# Side-chain replacements in a nanobody against a putative Marinomonas quinol monooxygenase

The target, a putative quinol monooxygenase from Marinomonas: MFAAKEVFKERDIEIGSGSDGTASAGLPSQFDKGYFITAELRITDPNRVEETKARFKELCAITREEAGCTLFELHEFEEEPTKLMLWERFDSEEAFHFHHNAPYTIALKDKGLTEIVSIHQSDMV

The starting nanobody (both chains are numbered sequentially): EVQLVESGGGLVQAGGSLRLSCVASGITSGLDWMAWYRQPPGNERDWVATIIGDSTYYADSVKGRFTVSRDNAKNTLYLQMNSLEPEDTATYYCWDNDRIIWGQGTLVTVSS

The two are predicted to dock like this:
């Protein structure tokens, strides 16, 4: 398990045979590893770092109450005050789309408080 | 033209209770996504509680002690604060997410 495995241990999924999330690979449904997202964000206004973090703390709390969300954590970096990392796990791609289309998610994206530096969907090995 | 006005702040001893109100004026539809934030002296605003539709959400530091509610007949958002601690001392701000406006704030001081 990665450095974040303690965050996933109550949702740790038994790993079946198969590829680890390449575009050509599928996993059997009985080995649901979840739908993992890692996003690096940059706070666009360095004078609004704490406000931006407060808004994302709100988003995290709301998102964790979604039936299909098992991880939604915001991390900051001591030496890079405008850098944030979101660590996300959903039970399925459908659960991810529910979150992505939720009005609270869309509203926060539309405020331009952050920009996405990178975003990756991945699979647990 | 839309304004949010908070009230109900004041001085209270630790363990006490206060109820904050936030009245919205100039609106043509009801309130939906509303939140409370607070700014402790010398610090930045931090999130406290949110109500969206019938769902409520709370920061860990206030969960179980604070209750957010909304009365659309009065265009008013409430924050019931119980078991207040000195660390709850802050200016409390009402936020309307749909209209992207803040209130002016109401000061809560919790003495030990």
């Amino acid at each position: 398990m990665f450095a974040a495995k303690e965050v996933f241990k109550e949702r740790d999924i038994e790993i079946g045979s198969g590829s680890d999330g390449t575009a050509s690979a599928g996993l059997p449904s009985q080995f649901d590893k979840g739908y993992f997202i890692t996003a690096e964000l940059r706070i666009t206004d360095p004078n609004r770092v704490e406000e931006t973090k407060a808004r994302f703390k709100e988003l995290c709390a709301i998102t964790r109450e979604e039936a299909g969300c098992t991880l939604f954590e915001l991390h900051e970096f001591e030496e890079e005050p405008t850098k944030l990392m979101l660590w996300e796990r959903f039970d399925s791609e459908e659960a991810f789309h529910f979150h992505h289309n939720a009005p609270y998610t869309i509203a926060l994206k539309d405020k331009g408080l952050t920009e996405i530096v990178s975003i990756h969907q991945s699979d647990m090995v | 033209e839309v304004q949010l006005v908070e009230s109900g702040g004041g001085l209270v001893q630790a363990g006490g209770s206060l109820r904050l109100s936030c009245v919205a004026s100039g609106i043509t539809s009801g309130l939906d996504w509303m939140a409370w934030y607070r700014q402790p002296p010398g610090n930045e605003r931090d999130w406290v509680a949110t109500i969206i539709g019938d769902s409520t959400y709370y920061a860990d530091s206030v969960k179980g002690r604070f209750t957010v509610s909304r009365d659309n007949a009065k265009n008013t958002l409430y924050l019931q604060m119980n078991s207040l601690e000195p660390e709850d001392t802050a200016t409390y701000y009402c936020w309307d997410n749909d209209r992207i406006i803040w209130g002016q704030g109401t000061l809560v001081t919790v003495s030990s």

Every structure and binding verdict here comes from computation, not from experiment.

## 1. Y57V

Y57, in the binder's CDR2, rests against the target's I62 and E65. With valine there, the candidate is predicted to bind worse than the starting design, which remains the running best. No reliable pose emerges. Valine is hydrophobic but short, and probably cannot cover the surface that the ring does.

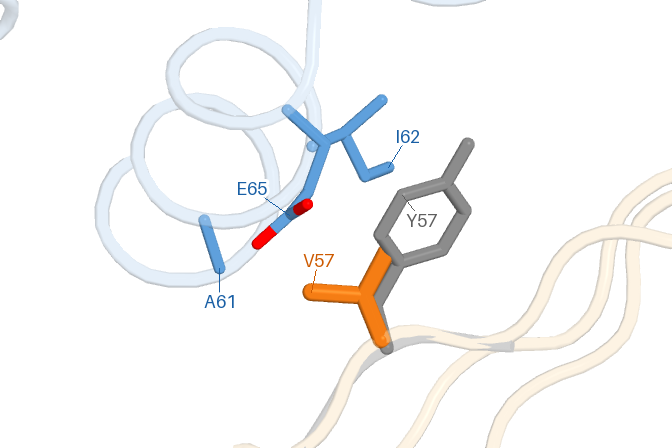
Y57V laid onto the earlier pose, with the old side chain in gray, the new one in orange and target residues A61, I62 and E65 in blue. Dashes in these pictures mark polar contacts in a single prediction; the text goes by what most predictions agree on, which may be fewer bonds.

## 2. T50M + Y57E

The binder's T50, also in CDR2, packs against and hydrogen-bonds to target E58, while Y57 lies on target I62 and E65. The pair is predicted to bind worse, and its placement is uncertain. Methionine gives up a hydroxyl, and glutamate brings negative charge toward target E65. Either could be responsible.

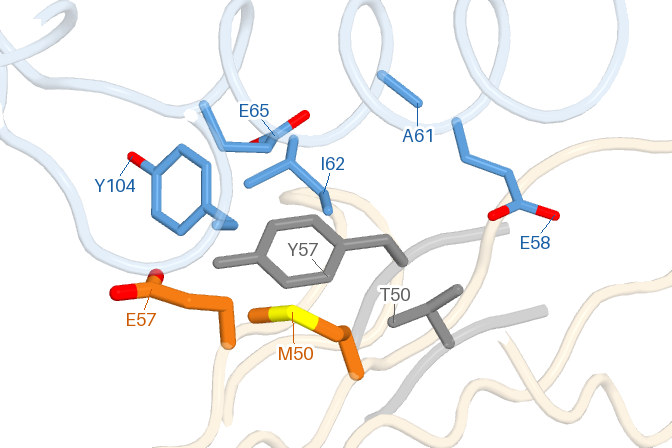
T50M + Y57E near target E58, A61, I62, E65 and Y104.

## 3. W33L

W33, in the binder's CDR1, donates a hydrogen bond to target E58 and packs against E58, Y104 and A107. The prediction is that leucine binds worse, with no dependable pose. It lacks both the broad face of the indole and its NH, so the loss may involve packing as well as hydrogen bonding.

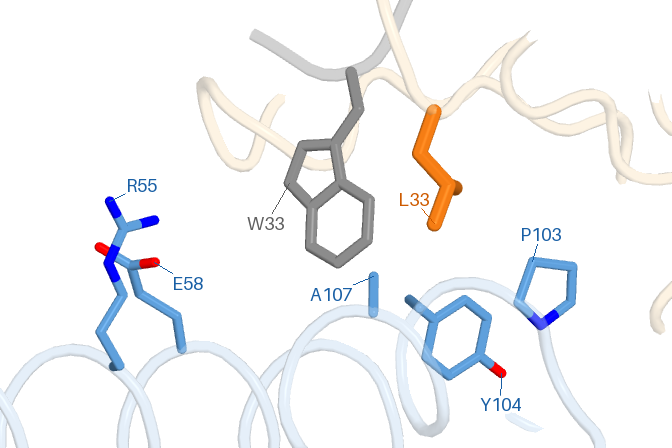
W33L among target R55, E58, P103, Y104 and A107.

## 4. N97F

In CDR3, the binder's N97 hydrogen-bonds to target R55. This candidate is predicted to bind worse, and the model cannot place it with confidence. Phenylalanine has no side-chain oxygen to offer the arginine, and its bulk may also be hard to accommodate.

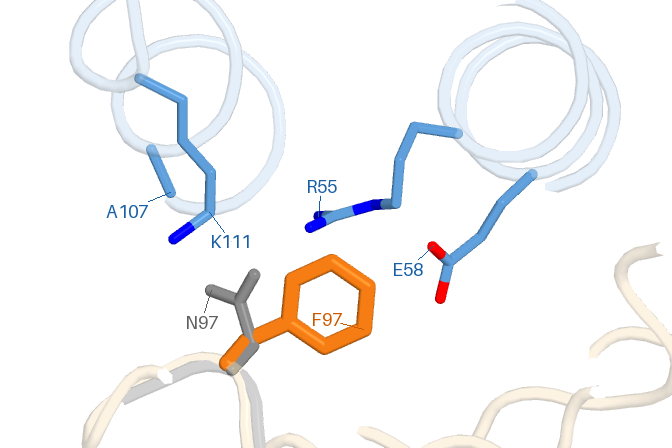
N97F laid onto the earlier pose, near target R55, E58, A107 and K111.

## 5. I100W

The binder's I100, further along CDR3, only grazes target K111. Tryptophan is predicted to bind better, so I100W joins the running best. The new ring packs against K111. A lysine's long hydrocarbon stem makes a good partner for an aromatic face, and the larger side chain probably fills space that isoleucine leaves empty.

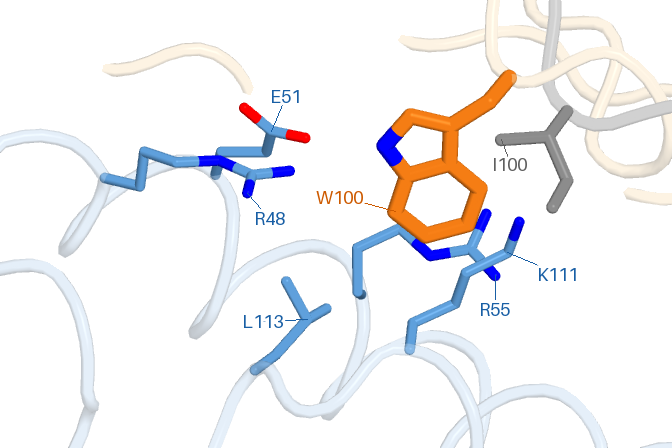
I100W with target R48, E51, R55, K111 and L113.

## 6. W33S

In the running best, binder W33 hydrogen-bonds to target E58 and lies against Y104 and A107. With serine, the design is predicted to bind far worse and has no trustworthy pose. Serine can donate a hydrogen bond, but it is probably too short to replace the indole's, and it offers almost no packing surface.

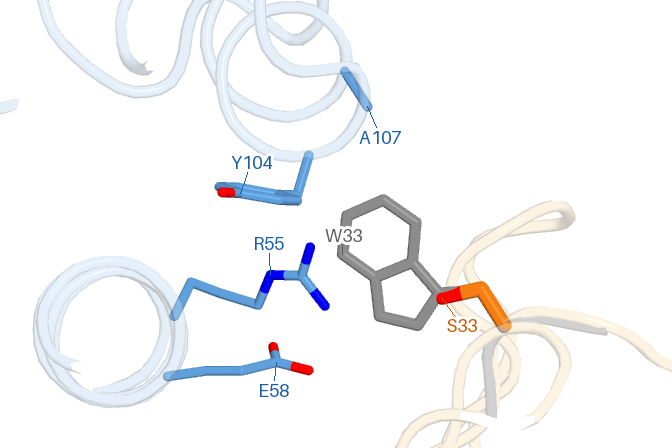
W33S laid onto the earlier pose, near target R55, E58, Y104 and A107.

## 7. T50N

This replacement changes only binder T50, which packs against and hydrogen-bonds to target E58. The candidate is predicted to bind far worse, without a settled pose. Asparagine is also polar, so polarity alone seems insufficient. Threonine's compact, branched shape may be what puts a donor in the right place.

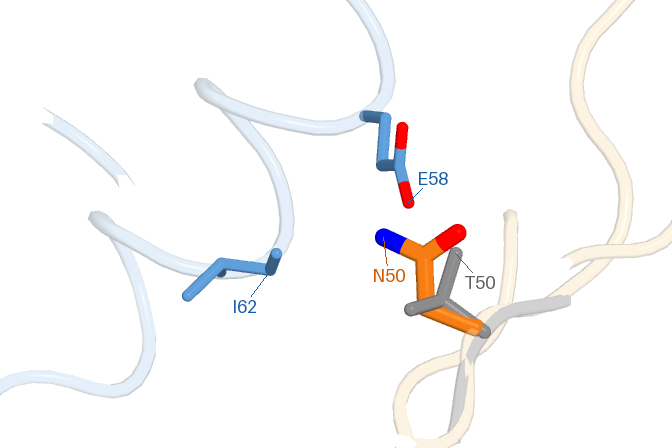
T50N laid onto the earlier pose, beside target E58 and I62.

## 8. I52T + Y57H

Both positions are in the binder's CDR2, where I52 brushes target I62 and Y104, and Y57 packs against I62 and E65. Together the replacements are predicted to bind far worse, and no convincing pose is found. Both make the surface facing target I62 smaller and more polar, but this candidate cannot separate their effects.

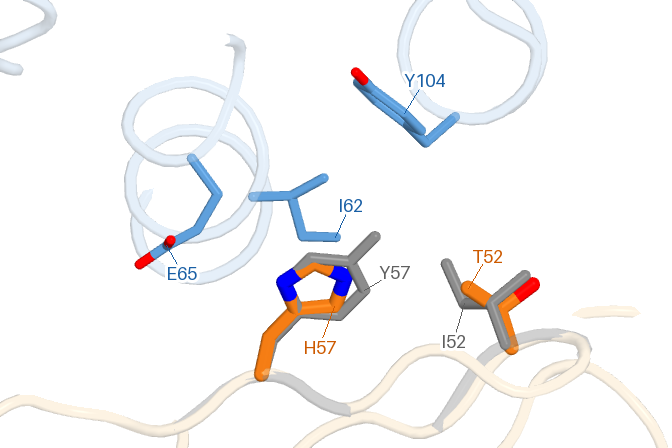
I52T + Y57H laid onto the earlier pose, near target I62, E65 and Y104.

## 9. Y57H

Here histidine alone replaces the binder tyrosine that lies on target I62 and E65. It is predicted to bind worse. H57 still packs against I62 and now hydrogen-bonds to E65, which apparently does not make up for a smaller, more polar ring. The drop is milder than in candidate 8, suggesting that I52T adds to the loss in that pairing.

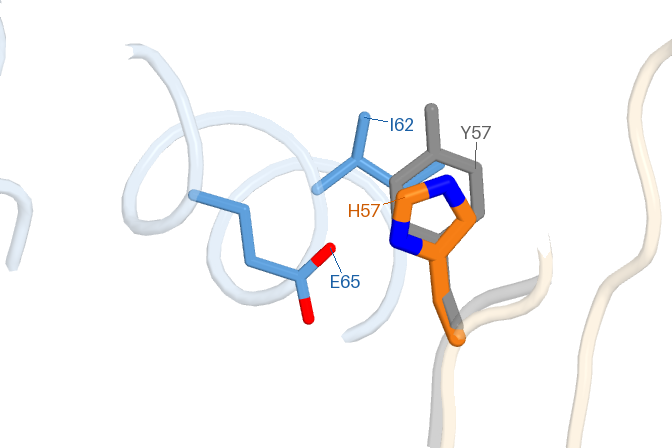
Y57H beside target I62 and E65.

## 10. T50F + W95S

Binder T50 packs against and hydrogen-bonds to target E58, and W95, at the start of CDR3, leans on target R55. The combination is predicted to bind far worse, and its pose is unresolved. Phenylalanine puts a large ring in place of a small donor, while serine removes the packing against R55. The blame cannot be divided, although every candidate so far that changes T50 has lost ground.

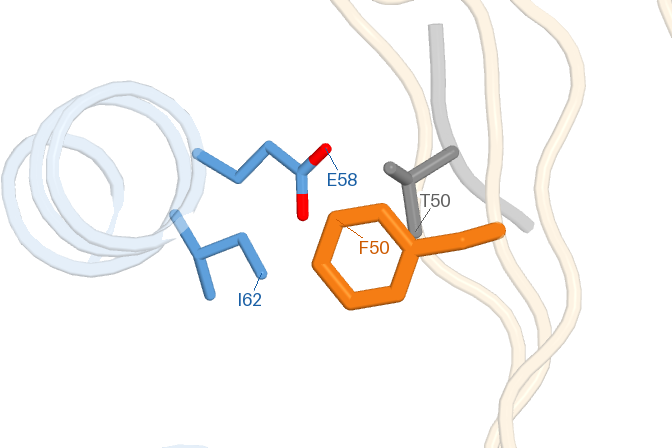
T50F near target E58 and I62.

## 11. W95D + R99K

The binder's W95 packs against target R55, whereas R99, also in CDR3, has no lasting contact with the target. This candidate is predicted to bind far better, and both replacements enter the running best.

D95 forms a salt bridge with target R55, and K99 still makes no stable contact. Elsewhere, binder N97 gains a hydrogen bond to target E58, and D98 gains a backbone hydrogen bond to target K111. Pairing an acid with the arginine is a plausible explanation, but neither replacement is tested alone, so the credit belongs to the pair.

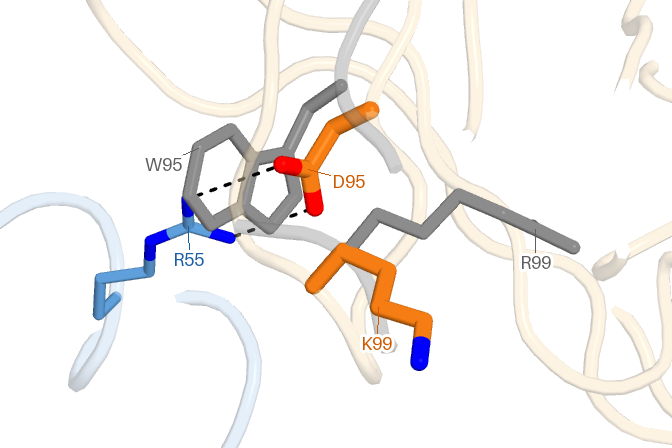
W95D + R99K with target R55.

## 12. A35R

A35, in the binder's CDR1, makes only glancing contact with target E58. With arginine the design is predicted to bind better, and A35R is carried forward.

R35 packs against E58 and forms a salt bridge with it, despite coming close to the like-charged target R55. The pose also shifts. Binder W100 gains packing against target E51 and A54, Y37 loses its contacts with target A54 and E58, and D95 loses its salt bridge to R55. The new charge pair and the reseated tryptophan probably outweigh those losses.

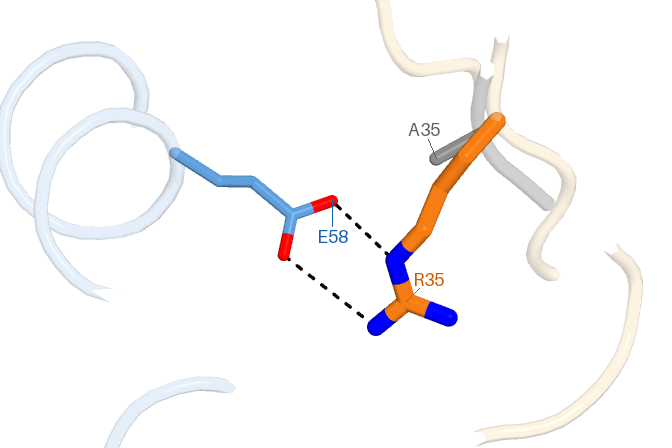
A35R beside target E58.

## 13. Y58F

Y58, in the binder's CDR2, just reaches target A61. Phenylalanine is predicted to bind about as well, and the running best keeps tyrosine. F58 touches A61 just as lightly, and binder N97 picks up a backbone hydrogen bond to target R55. The hydroxyl seems to contribute little at this edge of the interface.

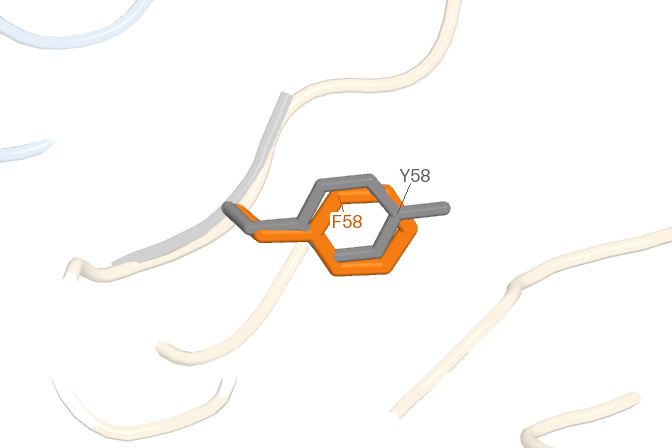
Y58F, with no target residue close enough to be drawn.

## 14. I52N

The binder's I52 now only skims target I62. Predicted binding is essentially unchanged with asparagine, which is not adopted.

N52 makes no persistent contact, but other binder residues adjust. W33 gains packing against target I62 while losing its hydrogen bond to E58 and its packing against A107. Y57 reaches target A61, and N97 gains a backbone hydrogen bond to R55. These changes may roughly cancel. Isoleucine looks dispensable here, though candidate 8 cautions against changing it together with Y57.

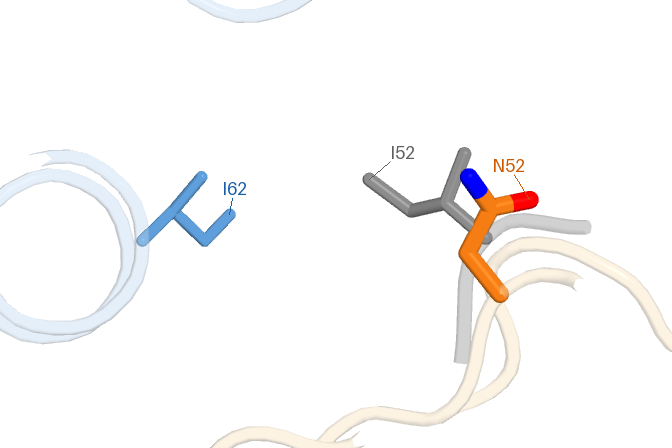
I52N near target I62.

## 15. R35F + Y57N

Binder R35 packs against and forms a salt bridge with target E58, close to R55, while Y57 covers target I62 and E65. The candidate is predicted to bind far worse, with no credible pose. It gives up a charge pair and an aromatic contact at once, and either loss could matter.

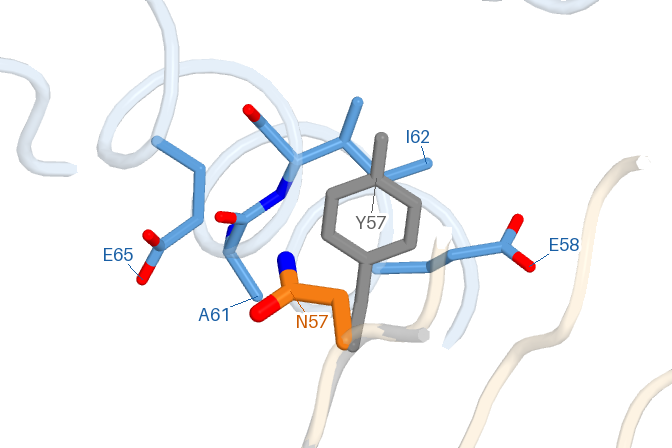
Y57N laid onto the earlier pose, near target E58, A61, I62 and E65.

## 16. Y57F

This replacement removes only the hydroxyl from the binder ring lying on target I62 and E65. It is predicted to bind about the same, so the running best is unchanged. F57 keeps the packing against both residues. Set beside valine and histidine, this suggests that the six-membered aromatic ring does the work.

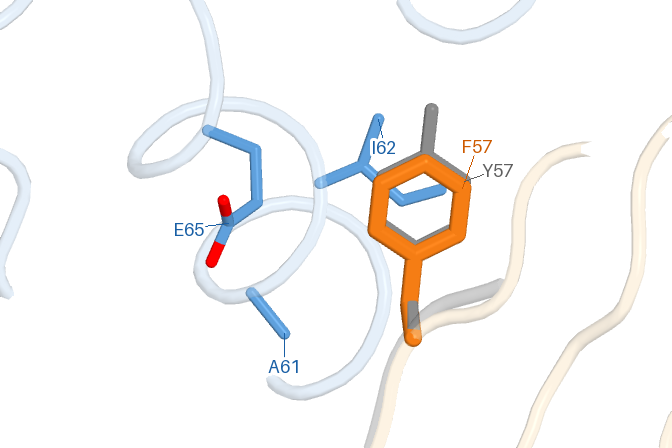
Y57F with target A61, I62 and E65.

## 17. W100V

In the shifted pose, the binder's W100 lies across target E51, A54 and R55. Valine is predicted to bind worse and holds no regular contact with the target. Binder Y57 gains packing against target A61, but W33 loses its hydrogen bond to E58, and binder K63 loses its salt bridge to E65. As with the original isoleucine, a small branched side chain probably lacks the reach.

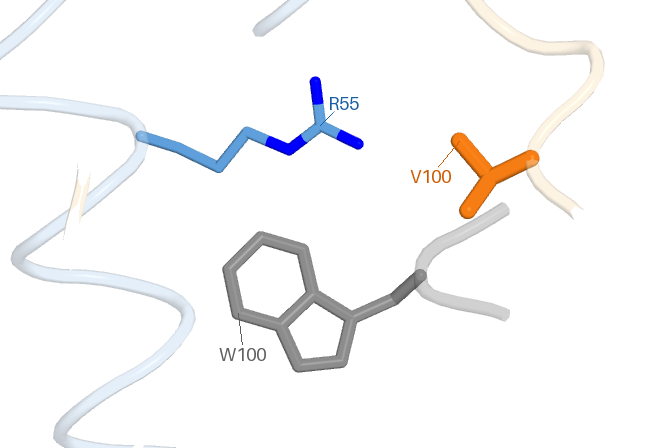
W100V near target R55, with the old binder laid onto the new pose.

## 18. W33Y

Binder W33 hydrogen-bonds to target E58 and packs against E58, Y104 and A107. The tyrosine candidate is predicted to bind far worse. Y33 makes only faint contact with E58 and Y104. It is aromatic and can donate a hydrogen bond, so the indole's particular size and shape seem to matter, which also fits the leucine and serine results.

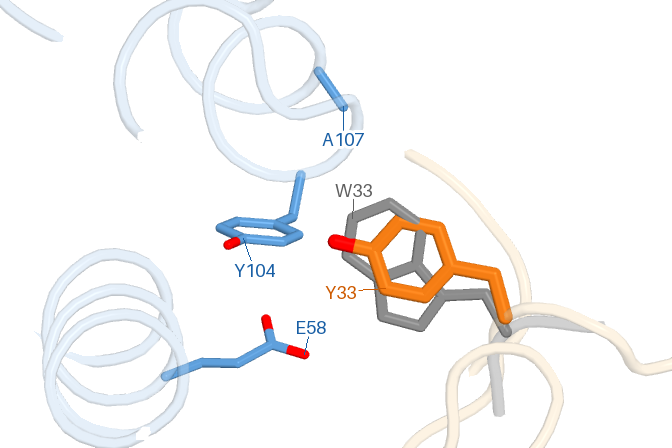
W33Y beside target E58, Y104 and A107.

## 19. Y57M

Methionine replaces the binder ring that packs against target I62 and E65. The design is predicted to bind far worse, and its position on the target is uncertain. A long, flexible hydrophobic chain apparently cannot stand in for a flat, rigid ring. The contacts do not explain the size of the drop.

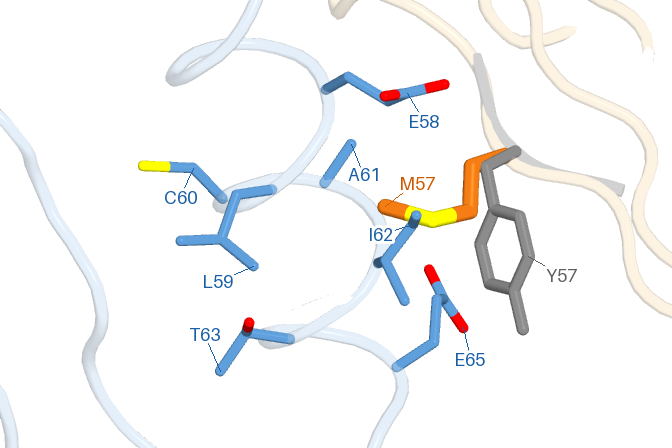
Y57M laid onto the earlier pose, near target E58, A61, I62 and E65.

## The best design and what the target favors

The overall best is candidate 12, which carries A35R + W95D + R99K + I100W. It is predicted to bind far better than the starting design, with a confidently modelled interface.

Its sequence: EVQLVESGGGLVQAGGSLRLSCVASGITSGLDWMRWYRQPPGNERDWVATIIGDSTYYADSVKGRFTVSRDNAKNTLYLQMNSLEPEDTATYYCDDNDKWIWGQGTLVTVSS

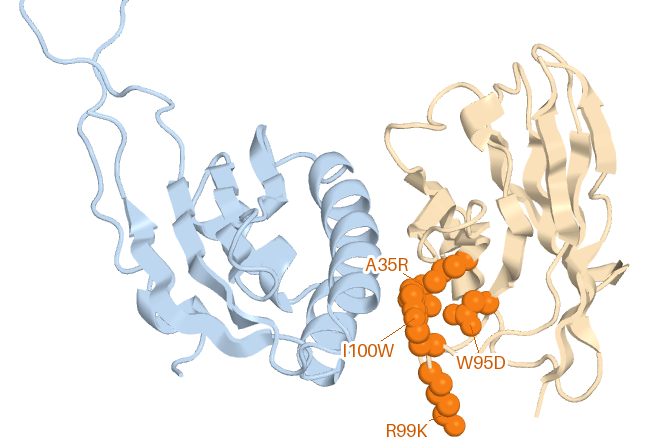
The whole final complex, with the target in pale blue, the binder in pale orange and the side chains that differ from the start as orange spheres.

The predictions favor a binder organized around target E58, on a largely helical site. Binder W33 and T50 hydrogen-bond to this glutamate, and R35 supplies the opposite charge. Tryptophan is preferred at 33, where it also packs against target Y104 and A107, and threonine is preferred at 50.

Broad aromatic side chains are favored on either side. Binder position 57 does best with tyrosine or phenylalanine against target I62 and E65, and position 100 with tryptophan across target E51, A54 and R55. In CDR3, the predictions also favor asparagine over phenylalanine at 97, and D95 with K99 as a pair, although the D95 salt bridge is absent from the final pose.

Other modelled contacts are never tested by replacement. Binder W47 packs against target A54, K57, E58 and A61, and E44 against target E50. Binder D46, D60, K63 and D98 form salt bridges with target K57, R64, E65 and K111, respectively.

Binder positions 52 and 58 tolerate I52N and Y58F individually, without predicted gain. The predictions argue against replacing W33 or T50, shrinking W100, or trading the ring at 57 for an aliphatic or more polar side chain, even one that adds a hydrogen bond.